# Mutations at a nanobody interface with a Streptomycetaceae ferredoxin

This site on a ferredoxin from Streptomycetaceae posed a mixed chemical problem: a binder had to cover nonpolar and aromatic side chains on loops and helices while accommodating the acidic and basic groups among them. Every structure and binding outcome described here came from computation, not experiment.

Target sequence: MTYWDPIPTVRALVGEPHPLWRGDLVRHDWSGPAPDGWQKRDWRNVPGPFYTAGTDNCLTGRQCAPRHVAYEDEYRTEFVYRQPVRAYGVHELTCAAECDPFGGYGGDGDLHWTPELVGDWWRERGRAREWAARVGWGAWATSEHEGLRDVAEGARTYLAHLDRGLRDYLRGYVFWLAEGRPAAPGERLPELDA

Starting nanobody: QVQLVESGGGLVQAGGSLRLSCAASGITSVIWVMGWYRQAPGKERELVAGINWISGRTYYADSVKGRFTISRDNAKNTVYLQMNSLKPEDTAVYYCAAVTLLDINLIYWGQGTQVTVSS

The two are predicted to dock like this:
């Protein structure tokens, strides 16, 4: 599987004003977080270029990006559970980031992640997996409140991705971080430790 | 297919009000922004007002600030333009426009509705 670098798509999106929108409608430019953003990132964010630290709790992120954003169960803030592998996912994440008045979305994960740190996260993924299973099949899964059901649904999709796809993504990402390019077809990808 | 249908245009005296509506159908992706353009005879189409579909954040051209209000009803996939204190220079065909997350460079257009403001 070839790693897809989303940053060129981000730059194209923010570098050319859209005819319908003005700076007032879509203002998020992914120009990089304050240093506190990376340090305060939610521990559930999967490794990759996009992440969250201290979003609002208005349940808007999954309206934009249900295949990339989930809500945590304590404060209902947002986190990135699946990194984009095509331009549509970048559009969805930009929509989610735009709707967060606290500026809690960062796009500079490539400057912070290393192959070692990705490996560390992967080895500790049991914490995320246990969280996702508990919340995804907890009381909120059948709640009368749509927002709480959506927290549970997000947790279930996170669990599914943790078990089926995240590993292959992270192997390609680690190669990308180490080599500065996607792996060629047939090229051996790094293994992740257990 | 995305289709946008405007309604609510008409003839009104200066100082009057009109409310335009635009209903979207055939939506298969998240609507990002919707808005209203207008085109007066012999002029280029210009953006009048826009709304970020999820956040509700709005934009207004300087010529309409304080007089026009854009709003939406997400359940009905409908955007509204309340136009108050209308002036003869507001006379134009008003077009609904939308952008979805599927292709952010594609603007979907309605057929337009005529607004005429007489002195």
């Amino acid at each position: 599987m070839t790693y897809w670098d989303p940053i060129p798509t981000v730059r194209a999106l923010v570098g050319e004003p859209h005819p319908l929108w003005r700076g007032d409608l879509v203002r998020h430019d992914w120009s990089g977080p304050a240093p506190d953003g990376w340090q305060k990132r939610d521990w559930r964010n999967v490794p990759g270029p996009f992440y969250t630290a201290g979003t609002d709790n208005c349940l808007t992120g999954r309206q934009c990006a249900p295949r990339h954003v989930a809500y945590e169960d304590e404060y209902r803030t947002e986190f990135v559970y699946r990194q984009p592998v095509r331009a549509y996912g970048v559009h969805e994440l930009t929509c989610a980031a735009e709707c967060d008045p606290f500026g809690g979305y960062g796009g500079d994960g490539d400057l912070h992640w290393t192959p070692e740190l990705v490996g560390d996260w992967w080895r500790e993924r049991g914490r995320a997996r246990e969280w996702a299973a508990r919340v995804g099949w907890g009381a909120w899964a059948t709640s009368e409140h749509e927002g709480l059901r959506d927290v549970a649904e997000g947790a279930r999709t996170y669990l599914a991705h943790l078990d089926r796809g995240l590993r292959d993504y992270l192997r390609g990402y680690v190669f990308w971080l180490a080599e500065g390019r996607p792996a060629a077809p047939g090229e051996r990808l790094p293994e992740l430790d257990a | 297919q995305v289709q946008l249908v405007e309604s609510g245009g008409g003839l009104v005296q200066a100082g009057g009000s009109l409310r335009l509506s635009c209903a979207a159908s055939g939506i298969t992706s998240v609507i990002w922004v919707m808005g209203w353009y207008r085109q007066a005879p012999g002029k280029e189409r210009e953006l009048v007002a826009g709304i970020n579909w999820i956040s509700g954040r709005t934009y207004y051209a300087d010529s309409v600030k304080g007089r026009f209000t854009i709003s939406r009803d997400n359940a009905k996939n409908t955007v509204y333009l309340q136009m108050n204190s209308l002036k003869p220079e507001d006379t134009a065909v008003y077009y609904c426009a939308a952008v979805t997350l599927l292709d952010i460079n594609l603007i979907y257009w309605g057929q337009g509705t005529q607004v005429t403001v007489s002195s």

Residues are numbered sequentially along each chain, not by an antibody scheme. In the starting model, the binder's Val33, Tyr37, Leu47 and Val99 gathered around target Leu20, while binder Trp32 and Leu101 reached the helix carrying target Cys95. Each trial mutated the baseline, meaning the best design so far, and was compared with it.

## Trial 1: Gly35His

Gly35His, in CDR1, gave a large predicted loss. Glycine had only grazed target Leu20, and the histidine variant could not be placed reliably on the target. Having no side chain here probably left room for the target's loop.

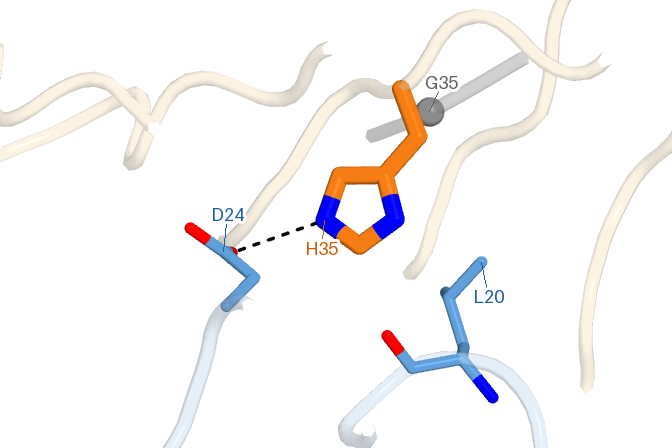
Gly35His with target Leu20 and Asp24, showing the old residue in gray, the new side chain in orange and target residues in blue. Only one of the repeated predictions is pictured each time, with dashes for its possible hydrogen bonds; some don't hold up in repeat predictions, and the text doesn't count them.

## Trial 2: Arg57His

The CDR2 mutation Arg57His was predicted to be neutral and was not kept. Arginine had formed a salt bridge with target Glu98, whereas the shorter histidine merely brushed target Leu25. The bridge apparently added little, as is common for ion pairs that compete with water.

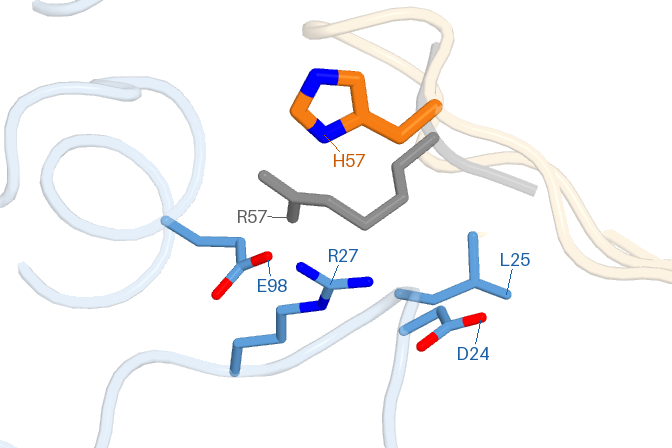
Arg57His with target Asp24, Leu25, Arg27 and Glu98.

## Trial 3: Leu101Gly

With Leu101Gly in CDR3, the nanobody was predicted to bind far worse. Leucine had rested against target Tyr88, His91, Glu92 and Cys95, with a hydrogen bond from its backbone to His91. No dependable complex emerged with glycine, which likely both removed that packing and loosened the loop.

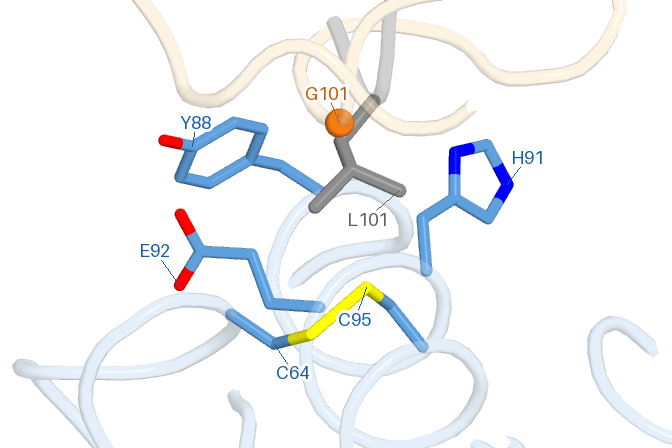
Leu101Gly with target Cys64, Tyr88, His91, Glu92 and Cys95.

## Trial 4: Val30Asn

Val30Asn, in CDR1, was predicted to be deleterious. Valine had lightly touched target Gln63, Cys64 and Tyr88. Asparagine kept only the faint Tyr88 contact, and binder Leu101 lost its packing against target Cys95. The short amide may have given up nonpolar contact without reaching a hydrogen-bond partner.

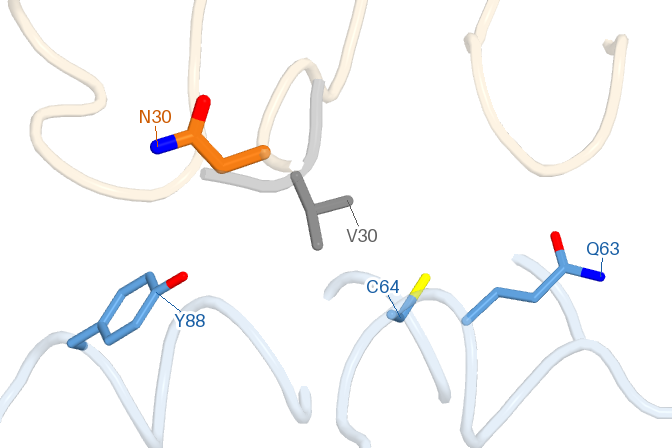
Val30Asn with target Gln63, Cys64 and Tyr88.

## Trial 5: Val30Tyr

At the same position, Val30Tyr produced a large predicted loss. Valine's contacts had been marginal, yet the tyrosine variant had no trustworthy binding arrangement. This suggested trouble fitting a rigid aromatic ring more than a need for valine itself.

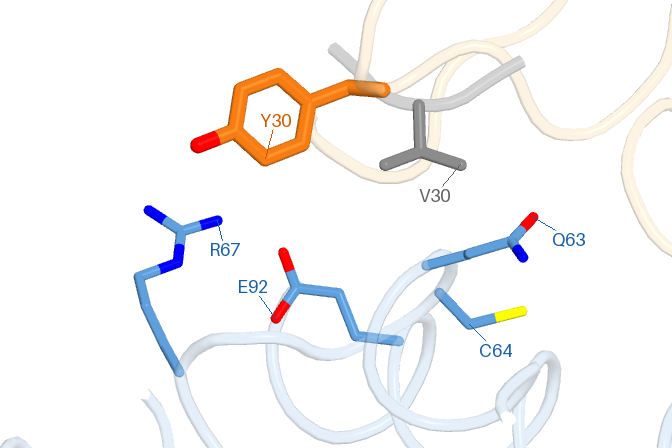
Val30Tyr with target Gln63, Cys64, Arg67 and Glu92.

## Trial 6: Val99Trp

The CDR3 variant Val99Trp was predicted to bind worse. Tryptophan lay against target His18 and Leu20, just as valine had, so the contacts did not explain the loss. The extra bulk reached no new partner.

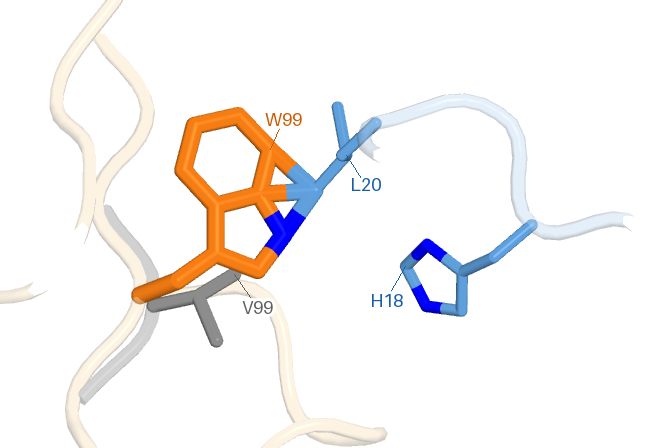
Val99Trp with target His18 and Leu20.

## Trial 7: Leu101Met

Leu101Met was predicted to be strongly deleterious. Leucine's fit against target Tyr88, His91, Glu92 and Cys95 gave way to an uncertain placement of the whole nanobody. Since both glycine and the nonpolar but flexible methionine fared badly, this CDR3 position seemed to depend on leucine's branched shape.

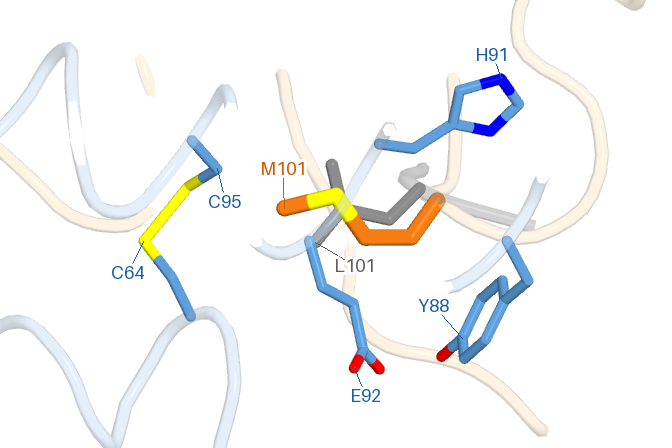
Leu101Met with target Cys64, Tyr88, His91, Glu92 and Cys95.

## Trial 8: Gly35Trp

Gly35Trp brought a large predicted loss. Where glycine had sat at the edge of target Leu20, tryptophan yielded no reliable complex. As with histidine, a ring probably crowded the space that the target's loop needed.

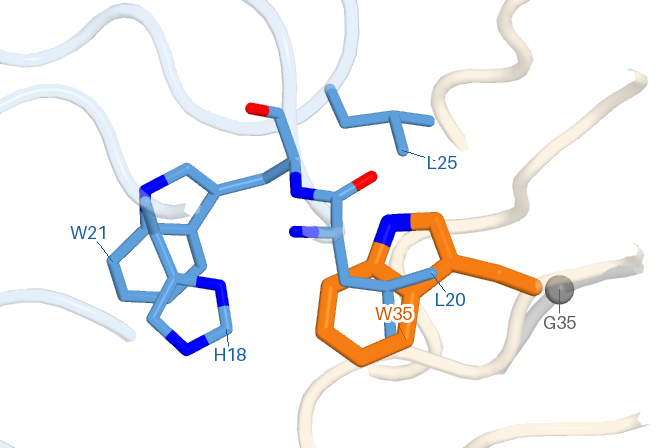
Gly35Trp laid onto the earlier design's pose, with target His18, Leu20, Trp21 and Leu25.

## Trial 9: Val99Pro

The nanobody carrying Val99Pro was predicted to bind far worse. Valine had packed against target His18 and Leu20, but proline's contacts could not be assigned with confidence. Proline lacks a backbone NH and restricts the chain, so it may have distorted the base of CDR3, costing more than tryptophan's bulk had.

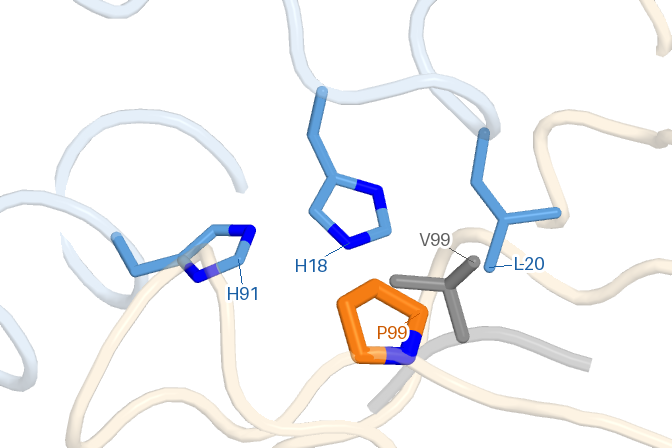
Val99Pro with target His18, Leu20 and His91.

## Trial 10: Ile54Val

Ile54Val, in CDR2, left predicted binding about the same and was not adopted. Isoleucine had contacted target Thr60, Gln63, Cys64 and Cys99, while valine met Cys64, Cys95 and Cys99. Binder Trp32 lost packing with target Cys95, as did binder Val99 with target His18. The patch seemed to tolerate a smaller nonpolar group despite these shifts.

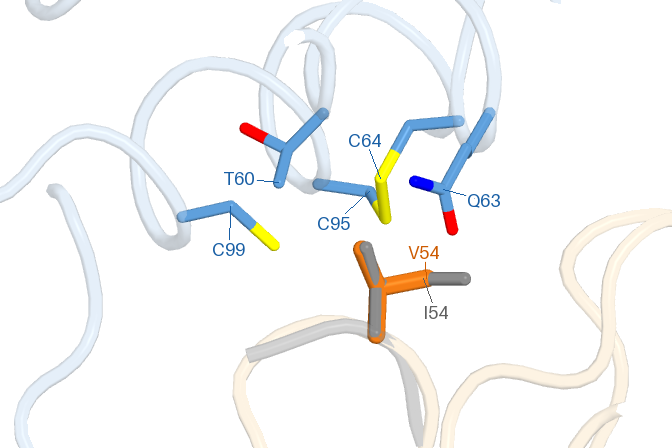
Ile54Val with target Thr60, Gln63, Cys64, Cys95 and Cys99.

## Trial 11: Ala98Pro

Ala98Pro, near the start of CDR3, was predicted to be highly deleterious. Alanine had made only glancing contact with target Leu20, and the variant could not be positioned convincingly. With so little direct contact at stake, a disturbed backbone was the likelier cause.

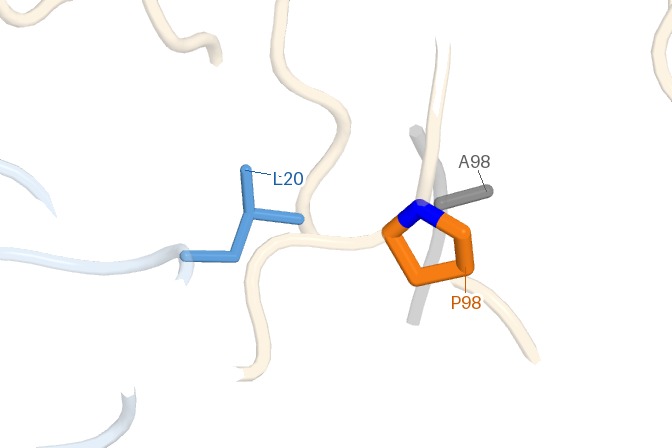
Ala98Pro laid onto the earlier design's pose, with target Leu20.

## Trial 12: Trp32Val

In CDR1, Trp32Val led to a large predicted loss. The indole had spanned target Trp21 on the loop and Cys95 on the helix. Valine gave no credible binding mode, presumably because it was too small to join those surfaces. The starting design was still the baseline.

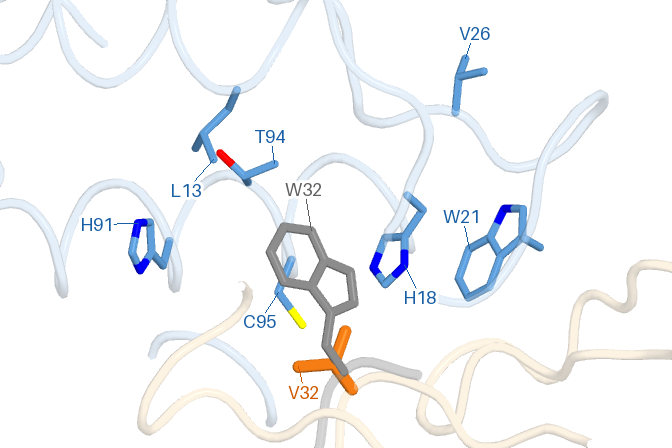
Trp32Val with target Leu13, His18, Trp21, Val26, His91, Thr94 and Cys95.

## Trial 13: Ile54Phe

Ile54Phe gave a predicted gain and became the baseline. Phenylalanine kept isoleucine's contacts with target Gln63 and Cys64, exchanging Thr60 and Cys99 for Cys95. Elsewhere, binder Trp32 gained packing with target His91, binder Val99 met target Trp21, and binder Arg57 hydrogen-bonded to the backbone of target Asp24.

Binder Leu101 and Ile104 lost packing against target Cys95 and Leu13, respectively. Valine at position 54 had also reached Cys95 without benefit, so the gain may have come from the broad ring and the way the interface settled around it.

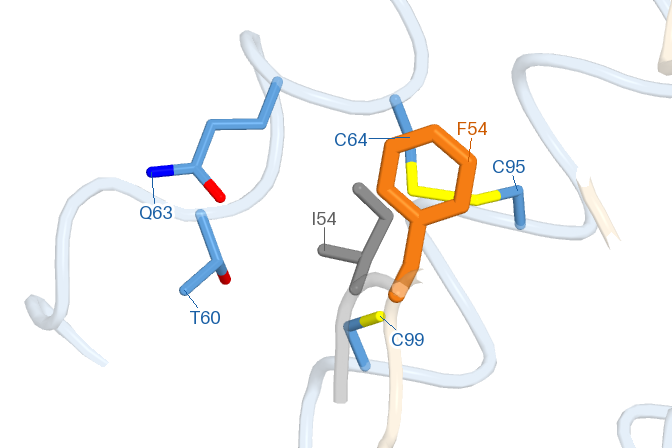
Ile54Phe with target Thr60, Gln63, Cys64, Cys95 and Cys99.

## Trial 14: Ile104Leu

Added to the Phe54 baseline, the CDR3 mutation Ile104Leu was predicted to be deleterious and was dropped. Both isomers contacted target His91 and made a backbone hydrogen bond to target His18, but leucine leaned on target Leu13 instead of Trp21.

Binder Ser29 gained a hydrogen bond to target Tyr88 and binder Leu101 regained target Cys95, while binder Asn52 lost its hydrogen bond to target Glu98. The lost interactions may have been worth more than their replacements.

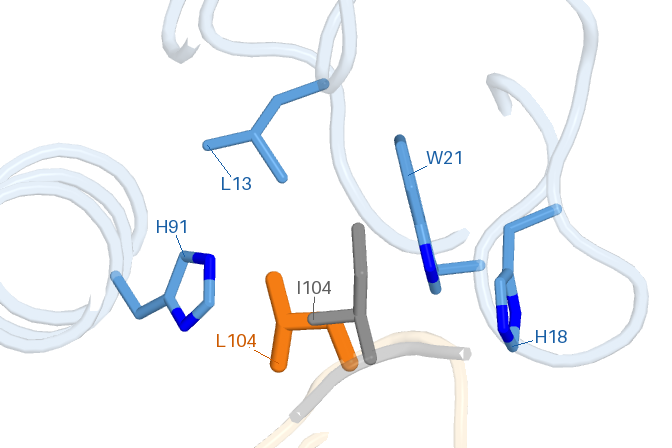
Ile104Leu with target Leu13, His18, Trp21 and His91.

## Trial 15: Val30Arg

With Val30Arg, the design was predicted to bind better, and Arg30 joined Phe54 in the baseline. Valine had only skimmed target Tyr88. Arginine hydrogen-bonded to that residue and to the backbone of target Gln63 and Cys64, and formed a salt bridge with target Glu92. Binder Ile104 also gained packing against target His18.

Unlike asparagine or tyrosine, arginine offers hydrogen-bond donors on a long, flexible arm. Reaching these partners apparently outweighed the nearby positive charge of target Arg67.

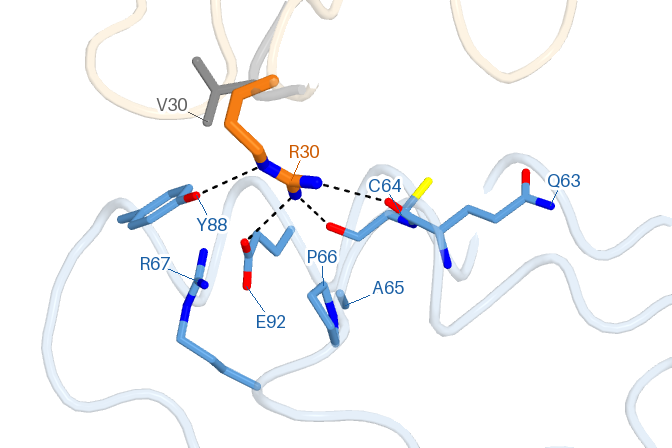
Val30Arg with target Gln63, Cys64, Arg67, Tyr88 and Glu92.

## Trial 16: Ser55Asp

Ser55Asp, in CDR2, caused a large predicted loss and was not retained. Serine had made slight contact with target Leu25 and Cys99, whereas aspartate packed against Cys99. Binder Arg57 gained a hydrogen bond to the backbone of target Leu25, and binder Ile104 reached target Leu13.

However, binder Trp32 lost packing with target Leu13 and His91, and the hydrogen bond from binder Asn52 to target Glu98 disappeared. A carboxylate may have been costly to bury here, or repelled by Glu98.

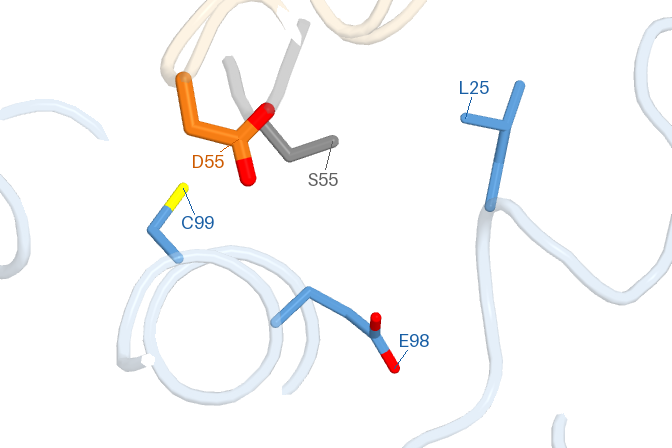
Ser55Asp with target Leu25, Glu98 and Cys99.

## The design with Val30Arg and Ile54Phe

The best design overall carried Val30Arg and Ile54Phe. It was predicted to bind far better than the start, and its interface was modelled with confidence.

Final nanobody: QVQLVESGGGLVQAGGSLRLSCAASGITSRIWVMGWYRQAPGKERELVAGINWFSGRTYYADSVKGRFTISRDNAKNTVYLQMNSLKPEDTAVYYCAAVTLLDINLIYWGQGTQVTVSS

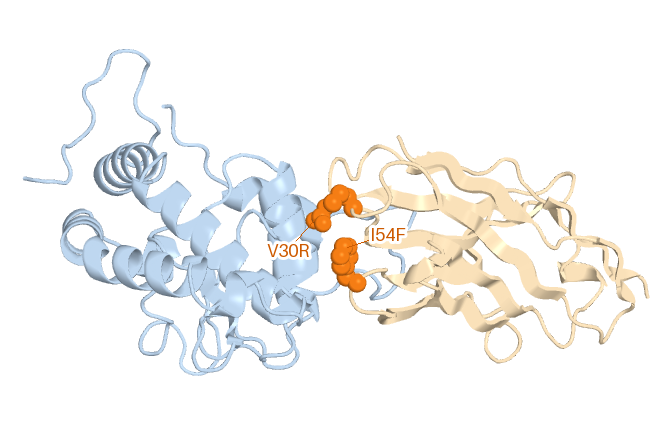
The whole final complex, with the target in pale blue, the binder in pale orange and the Val30Arg and Ile54Phe side chains as orange spheres.

## What the predictions favored

The predictions favored a closely fitted nonpolar core. On the binder, this meant a large aromatic Trp32 between the target's loop and helix, a branched Leu101 against that helix, and compact Val99 and Gly35 beside target Leu20. Isoleucine was preferred to leucine at binder position 104. Near target Gln63 and Cys64, the models rewarded an aromatic ring at binder position 54 and a long, positive hydrogen-bond donor at 30 that also reached target Tyr88 and Glu92. The salt bridge from binder Arg57 appeared dispensable in the starting design.

The binder changes to avoid, by these predictions, were rings at 35, proline at 98 or 99, tryptophan at 99, a small side chain at 32, glycine or methionine at 101, asparagine or tyrosine at 30, and aspartate at 55.